The target is a deaminase from Actinomycetota, or possibly one domain of it: MPFIRAWRYDVSQPVAHYSASYRAGDLLFVSGQLGLADGSLVEGVELQTAQALTNAQGVLMDHGLTLADVVKCTVFMTDIENFSTINSVYADAFGEHRPSRSAIAVKALPLGGLVEIEAIAHISSP

The starting binder is a nanobody (VHH): QVQLVESGGGLVQAGGSLRLSCAASGSISSFNTMGWYRQAPGKERELVAAITFSGLPAYADSVKGRFTISRDNAKNTVYLQMNSLKPEDTAVYYCNFRLRDPDSPDLEIEEYWGKGTPVTVSS

Modelled complex:
Amino acid sequence: MPFIRAWRYDVSQPVAHYSASYRAGDLLFVSGQLGLADGSLVEGVELQTAQALTNAQGVLMDHGLTLADVVKCTVFMTDIENFSTINSVYADAFGEHRPSRSAIAVKALPLGGLVEIEAIAHISSP
Amino acid sequence: QVQLVESGGGLVQAGGSLRLSCAASGSISSFNTMGWYRQAPGKERELVAAITFSGLPAYADSVKGRFTISRDNAKNTVYLQMNSLKPEDTAVYYCNFRLRDPDSPDLEIEEYWGKGTPVTVSS
């Protein structure tokens, strides 16, 4: 019998068939990140955006990379009226670095998320 | 060019605390991601904590809840507050600065390292 509580908080359960990241040549693909902290969504779109970026940076860190290495982002939101708030947090995190980006409103995100961010990073050899 | 100078390492007993500092100087843009790596004898260098210019931190699982990264952008300095230190935290700690130049034809990233500051945690 599955334990329903564990399924809701652990998106890496055996039934989830994807990796947190995947390297292909010089590119690292980072799966979409929700604004989860300690298994729960933080409150509101502003904090969820900051947390999603923090989580994406955490995945990048497993590969020795940071947000500075990101070359493409896709930003999903459930309400286009949140775009200016999401964009403000996003812009602060990237500063003068401007990866290519798609931003799109969708019907729903997993776990009731308000924002989800996926990334592609370049693995360079300086 | 960017230069990084670490300080604050030393010998401390298990359960103790240390605060590392890394001052960056030179030609610095507002976009910079700074971090701390560590390398124990015989092990690969690992990323311990990173922080964006706007202050968004990330941590390795092994240090979450014990270490805190912060930065002072006016001083171009990043800090690592290390609490509840364990013998397993013994390593040379390196400050790292990464910069991606969006105007480069090759989208080059520049990476800078400090000389390292040794931390020893005795039992």
């Amino acid at each position: 019998m599955p334990f329903i509580r564990a399924w809701r908080y652990d998106v890496s359960q055996p039934v989830a068939h994807y990796s947190a990241s995947y390297r292909a040549g010089d590119l690292l693909f980072v799966s979409g990140q929700l604004g989860l902290a300690d298994g729960s969504l933080v409150e509101g779109v502003e904090l969820q955006t900051a947390q999603a970026l923090t989580n994406a940076q955490g995945v990048l860190m497993d590969h020795g990379l940071t947000l500075a290495d990101v070359v493409k982002c896709t930003v999903f939101m459930t309400d286009i009226e949140n775009f200016s708030t999401i964009n403000s947090v996003y812009a602060d995190a990237f500063g003068e670095h401007r990866p290519s980006r798609s931003a799109i409103a969708v019907k729903a995100l997993p776990l009731g998320g308000l924002v989800e961010i996926e990334a592609i990073a370049h693995i360079s050899s300086p | 060019q960017v230069q990084l100078v670490e300080s604050g390492g030393g010998l401390v007993q298990a359960g103790g605390s240390l605060r590392l500092s890394c001052a960056a100087s030179g030609s610095i843009s507002s976009f910079n991601t700074m971090g701390w790596y560590r390398q124990a004898p015989g092990k690969e260098r690992e990323l311990v904590a990173a922080i964006t210019f706007s202050g968004l931190p990330a941590y390795a699982d092994s240090v979450k809840g014990r270490f805190t990264i912060s930065r002072d952008n006016a001083k171009n300095t990043v800090y690592l507050q290390m609490n509840s230190l364990k013998p397993e935290d013994t390593a040379v700690y390196y400050c790292n600065f990464r910069l991606r130049d969006p105007d480069s034809p090759d989208l080059e990233i520049e990476e800078y390292w400090g000389k390292g500051t040794p931390v020893t945690v005795s039992s």

The site is built from helices bearing target residues A50, L53, T54, Q57, M61, L67, A68, D69, D92, A93 and F94. Strands contribute V71 and H122, and loops contribute G64 to T66, G95, E96, S124 and P126. Numbering runs sequentially along each chain rather than by an antibody scheme.

Every structure and binding effect described here is computed, not measured. Each mutant is made from the running best and compared with it. At first this is the starting nanobody, which cannot be placed on the target with confidence.

## Mutant 1: T52I

With T52I in CDR2, the binder's hold on the target is predicted to loosen. The swap replaces a hydroxyl with hydrocarbon while keeping a branched side chain. Neither version has a dependable placement, so no contact explains the decline.

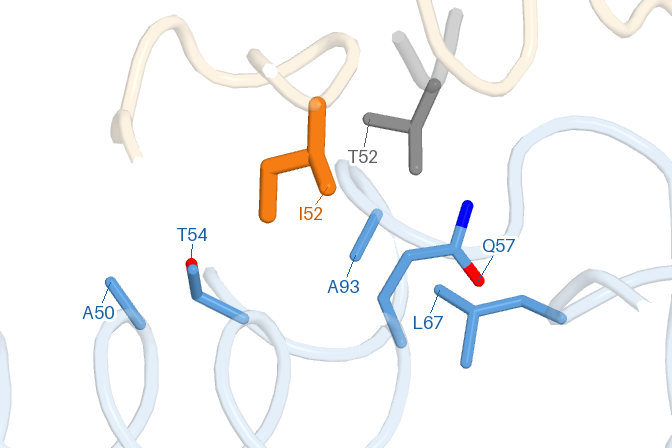
Binder swap T52I near target T54, Q57, L67 and A93, with the old side chain gray, the new one orange and target residues blue. Each close-up shows one of several predicted models, with close polar atoms joined by dashes; the description keeps to bonds found in a majority of the models.

## Mutant 2: A58V+R98S

A58V+R98S is likely a setback. It adds bulk in CDR2 and removes a long, positively charged side chain from CDR3. The binding position remains uncertain, and the effects of the two swaps cannot be separated.

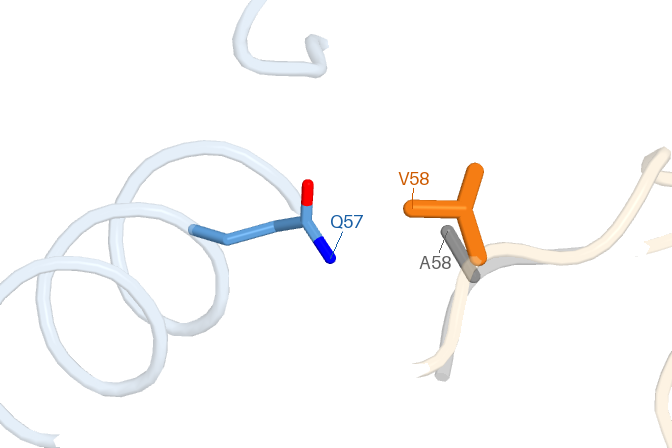
A58V beside target Q57, with the old binder laid onto the new pose.

## Mutant 3: A58Y

The sequence containing A58Y is predicted to bind the target more loosely. A methyl group in CDR2 becomes a large aromatic side chain. Room may be limited here, but there is no reliable complex in which to check.

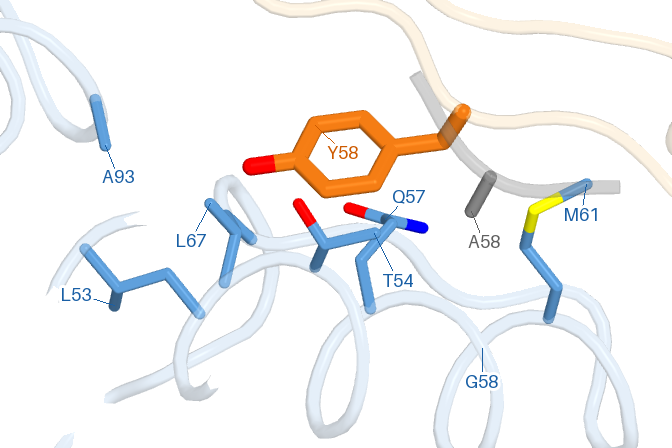
A58Y with target residues including T54, Q57 and M61.

## Mutant 4: A50Q

Following A50Q in the binder's CDR2, the modelled complex is less stable. Glutamine is longer than alanine and needs hydrogen-bonding partners if buried. Whether it finds any is unknown, as the nanobody still has no settled position.

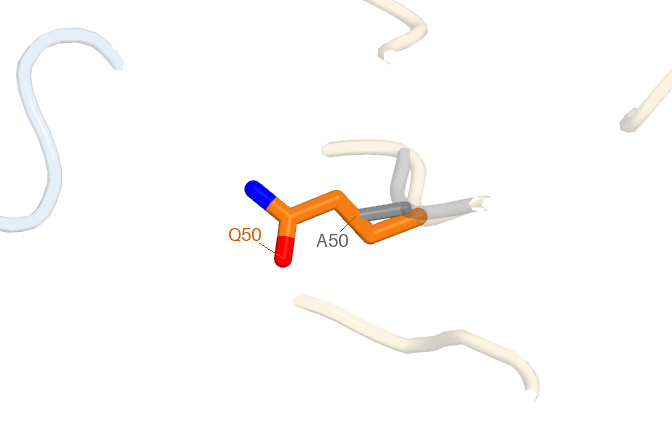
A50Q, with the old binder laid onto the new pose and no target residue close enough to draw.

## Mutant 5: R100M

With R100M, the computed hold on the target loosens. Methionine keeps a long, flexible side chain in CDR3 but gives up the charge. No trustworthy contacts are available on either side of the swap to account for this.

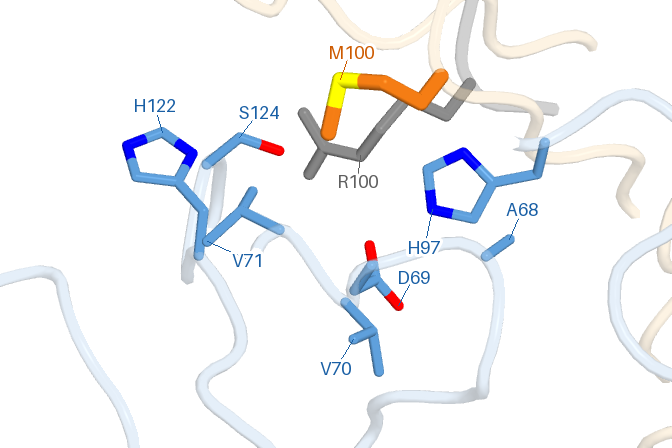
R100M with target residues including D69, H97 and H122.

## Mutant 6: A58N

A58N is likely a step backward, and the placement stays unresolved. Branched, aromatic and now polar replacements for binder A58 have all appeared in poorer mutants. Their shared feature is greater size, which suggests that this position may prefer a small residue. The starting sequence remains the running best.

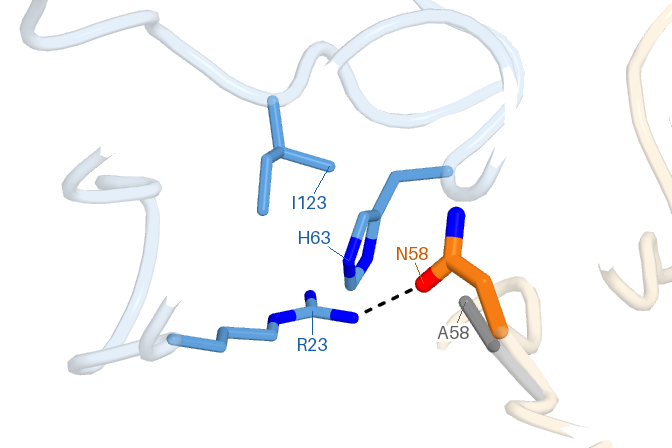
A58N near target R23, H63 and I123, with the old binder laid onto the new pose.

## Mutant 7: F31T

The sequence containing F31T is predicted to bind the target more tightly and becomes the running best. The nanobody now takes a defined position, with T31 in CDR1 hydrogen bonding to the backbone of target E96. A small hydroxyl-bearing residue plausibly suits this loop, whose backbone offers polar partners that phenylalanine's ring cannot satisfy.

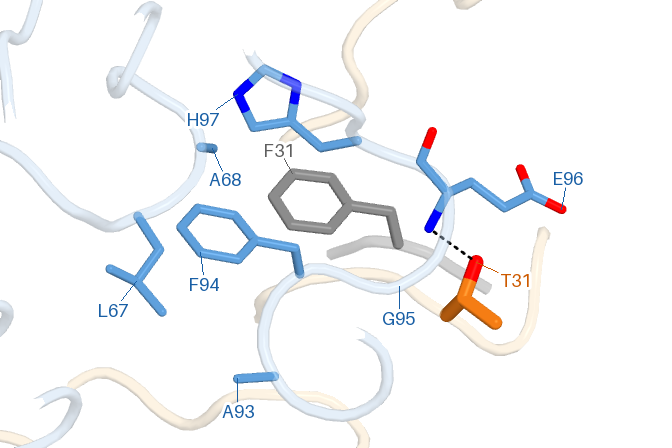
F31T beside target F94, G95, E96 and H97.

## Mutant 8: L56F

Following L56F, the complex is predicted to be less stable, and the swap is set aside. Binder L56 in CDR2 rests against target A50 and L53, and its backbone hydrogen bonds to target Q57. With phenylalanine, the placement becomes uncertain again. The ring is also hydrophobic, so its larger, stiffer shape may be the difficulty in these surroundings.

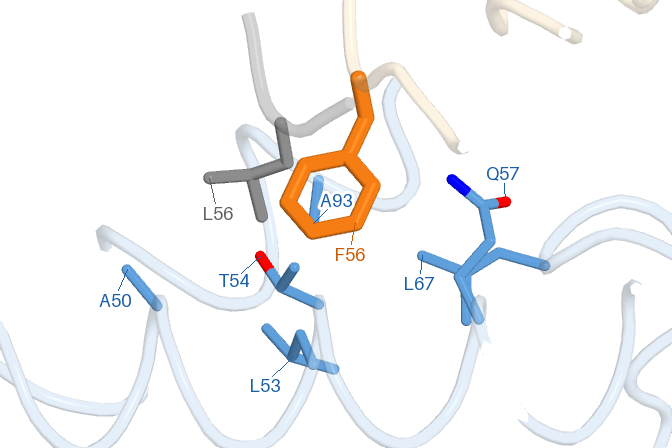
L56F facing target A50, L53, T54 and Q57.

## Mutant 9: L56F+A58G

With L56F+A58G, the predicted hold tightens, and both swaps enter the running best. Binder F56 spreads across target L53, T54, Q57, L67 and A93, keeping the backbone hydrogen bond to Q57. Binder G58 only grazes target Q57 and M61, against which alanine sat closely.

Elsewhere, binder S30 gains a hydrogen bond to target E96, and binder S54 exchanges packing against target D92 for hydrogen bonds to the backbones of D92 and A93. Binder T52 draws away from target A93, and binder R100 leaves target H97.

Since L56F alone fares worse, glycine makes the difference in this pair, perhaps by giving CDR2 the room or flexibility to seat the ring. A58G is not tested by itself.

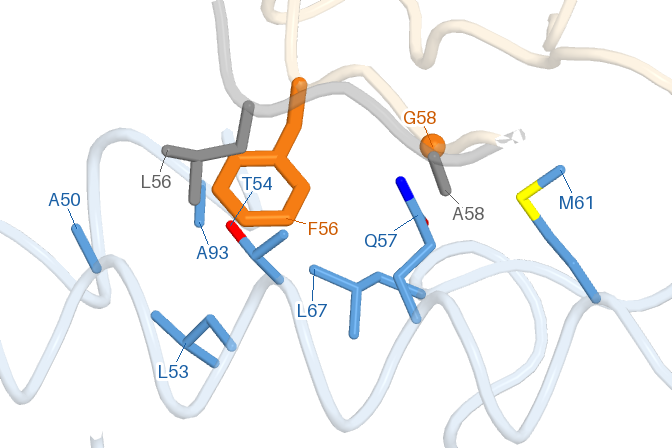
L56F+A58G against target L53, T54, Q57, M61, L67 and A93.

## Mutant 10: T33F

T33F is likely a major setback. Binder T33 in CDR1 lies against target T66, whereas the phenylalanine mutant has no reliable placement. The ring may be too large for that close approach, and it also lacks threonine's hydroxyl.

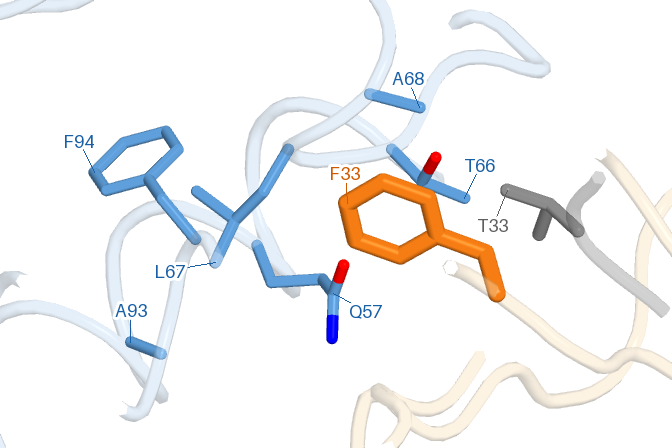
T33F near target T66, L67 and A68.

## Mutant 11: R98H

The sequence containing R98H is predicted to bind far more loosely. Binder R98 in CDR3 forms a salt bridge with target D69 and a hydrogen bond to the backbone of target G64. Histidine keeps no consistent contact with the target, probably because it is shorter and mostly uncharged at neutral pH.

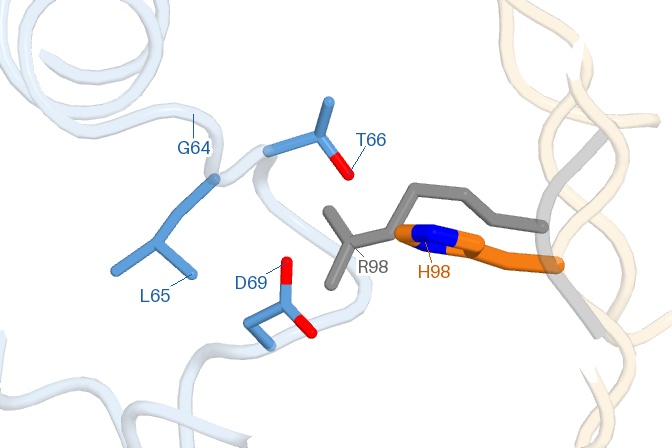
R98H beside target G64, L65, T66 and D69.

## Mutant 12: R98S

Following R98S, the modelled complex is much less stable, and the nanobody's position becomes uncertain. Serine can hydrogen bond, but it has neither arginine's reach toward target G64 nor a charge to pair with target D69. Polarity alone appears insufficient.

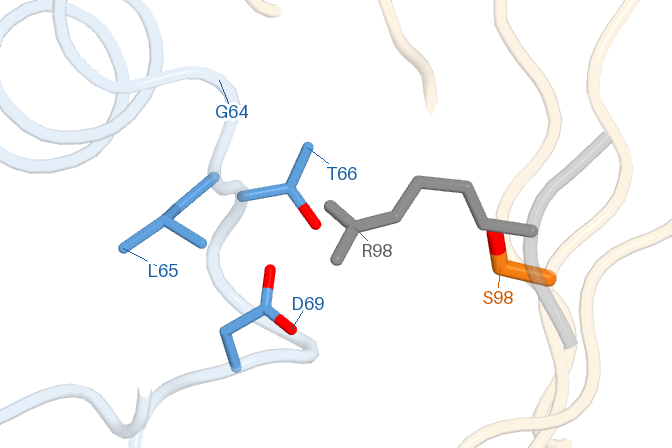
R98S with target G64, L65, T66 and D69.

## Mutant 13: T33Y+G58E

With T33Y+G58E, the predicted hold loosens sharply and no dependable arrangement remains. Tyrosine puts a ring where threonine meets target T66, while glutamate adds bulk and charge where glycine skims target Q57 and M61. Either could be responsible, since enlarging either position has accompanied earlier declines.

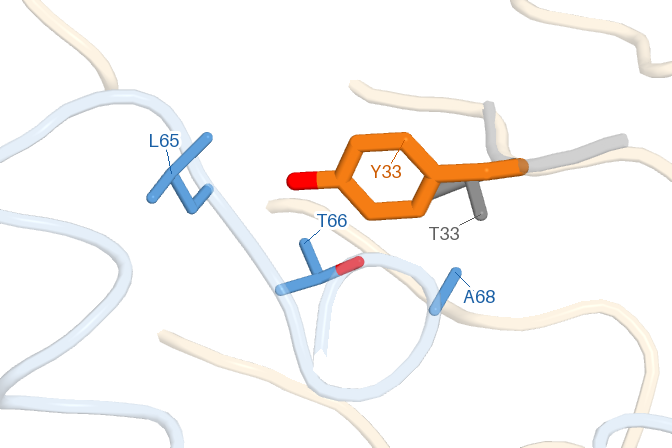
T33Y near target L65, T66 and A68, with the mutant laid onto the earlier design's pose.

## Mutant 14: R98F

R98F is likely a severe setback, and it leaves the binding position unresolved. Phenylalanine supplies bulk but can form neither the salt bridge to target D69 nor the hydrogen bond to target G64. Taken with histidine and serine, it points to a need for length and positive charge together.

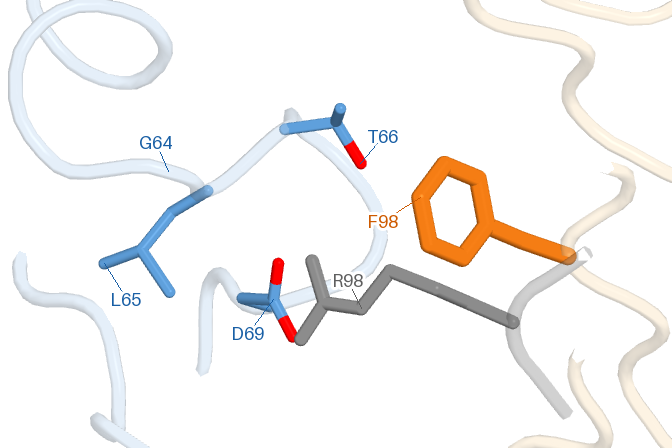
R98F facing target G64, L65, T66 and D69.

## Mutant 15: F56T

The sequence containing F56T is expected to bind much more loosely, and it cannot be placed reliably. Threonine is probably too small and polar to cover the patch around target L53, L67 and A93. Leucine and phenylalanine each support a defined complex in a suitable setting, so hydrophobic bulk seems to matter here.

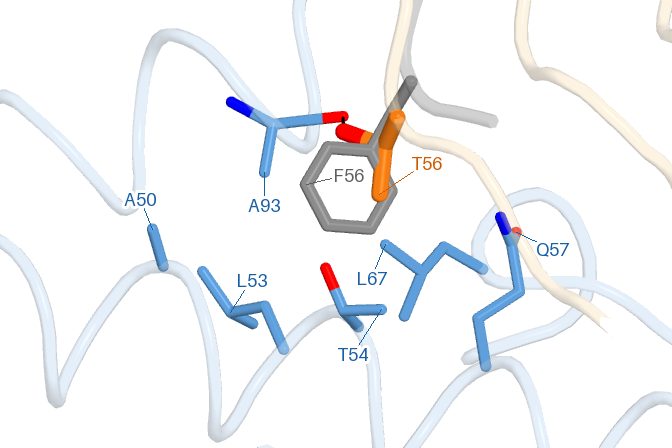
F56T near target L53, T54, Q57, L67 and A93.

## Mutant 16: T52I

Following T52I, the predicted complex is far more stable, and this mutant becomes the running best. Threonine only brushes target Q57 and A93, whereas isoleucine nestles against target T66 and A68, whose methyl groups plausibly suit a hydrocarbon partner. The backbone of binder L107 also gains a hydrogen bond to target S124. The hydrogen bonds from binder S30 to target E96 and from binder S54 to the backbone of target D92 disappear.

The same swap is unfavorable in the starting sequence. Its benefit therefore depends on some or all of F31T, L56F and A58G, which may position CDR2 so that isoleucine meets this surface.

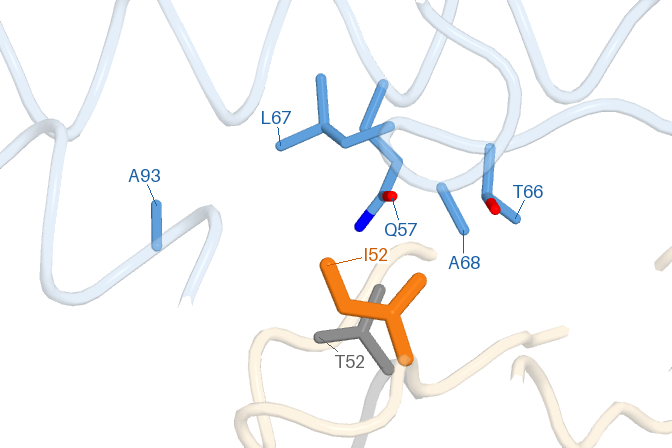
T52I among target Q57, T66, L67, A68 and A93.

## Mutant 17: I52T+P57T

With I52T+P57T, the computed hold loosens greatly. Binder residue 52 leaves target T66 and A68 and makes only glancing contact with target D92 and A93. Binder T57 keeps proline's backbone hydrogen bond to target Q57, but binder F56 loses its own. Binder A50 parts from target M61, and binder S54 shifts its hydrogen bond from the backbone of target A93 to that of D92.

New contacts, from binder T31 to target E96 and from binder Y37 to the backbone of target G64, do not compensate. Undoing T52I could explain the decline, although losing proline's rigidity may contribute.

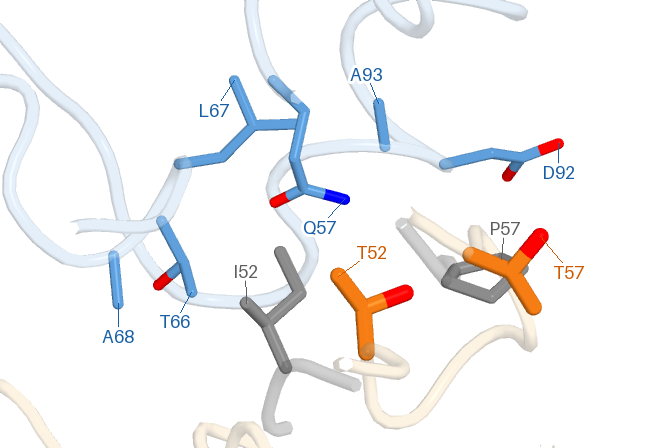
I52T+P57T with target Q57, T66, A68, D92 and A93.

## Mutant 18: L107I+I109T

L107I+I109T in CDR3 is likely a setback. Binder L107 leans on target H122 and hydrogen bonds through its backbone to target S124, while isoleucine only skims target V71, H122 and S124. Binder T109 replaces isoleucine's packing against target S124 with a hydrogen bond. That bond apparently does not repay the lost contacts, though neither swap is tested alone.

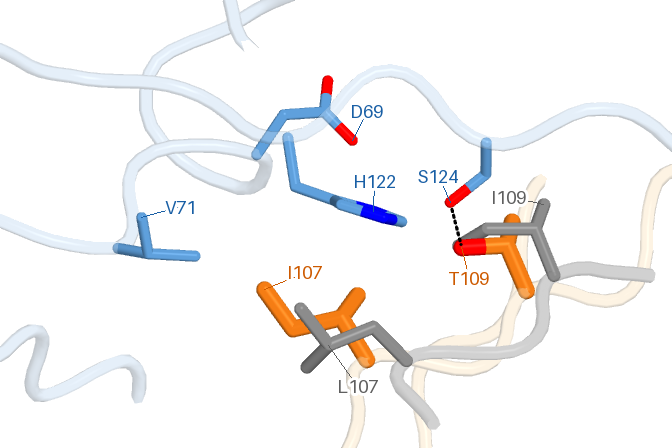
L107I+I109T near target V71, H122 and S124.

## What the target wants from a binder

The best design overall is mutant 16, which carries F31T+T52I+L56F+A58G. It has a confidently modelled interface and is predicted to bind far better than the start.

Its sequence is: QVQLVESGGGLVQAGGSLRLSCAASGSISSTNTMGWYRQAPGKERELVAAIIFSGFPGYADSVKGRFTISRDNAKNTVYLQMNSLKPEDTAVYYCNFRLRDPDSPDLEIEEYWGKGTPVTVSS

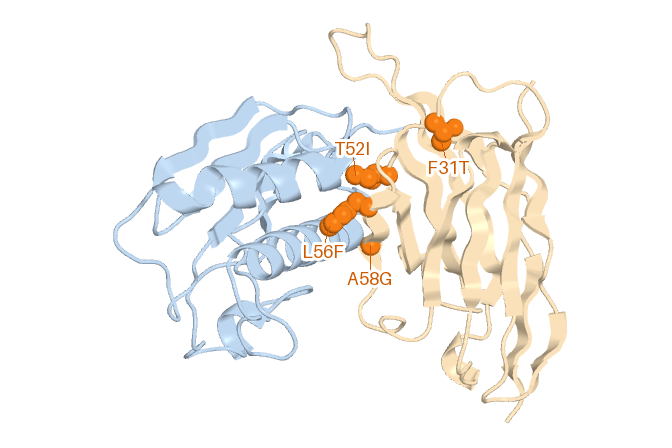
The whole final complex, with the target pale blue, the binder pale orange and side chains that differ from the start as orange spheres.

The predictions favor a hydrophobic CDR2 face. Binder F56 covers the helical patch around target L53, L67 and A93, provided glycine accompanies it at binder position 58, and binder I52 meets target T66 and A68. Binder A50 and framework L47 flank target M61. Hydrogen bonds join the backbones of binder F56 and P57 to target Q57, and binder S54 to the backbone of target A93.

In CDR1, they favor small polar residues. Binder T33 both contacts and hydrogen bonds to target T66, and threonine outperforms phenylalanine at binder position 31, although its early bond to target E96 is absent from the final interface. In CDR3, they favor R98 paired with target D69, and the retention of binder L107 and I109 against target H122 and S124. Binder E111 lies against target P126 but is untested.

The predictions argue against aromatic rings at binder position 33, added bulk at 58, a small polar residue at 56, and replacements that take away the reach and charge of R98. They also caution against judging a swap apart from its neighbors, since L56F and T52I are each unfavorable in one setting and part of the best design in another.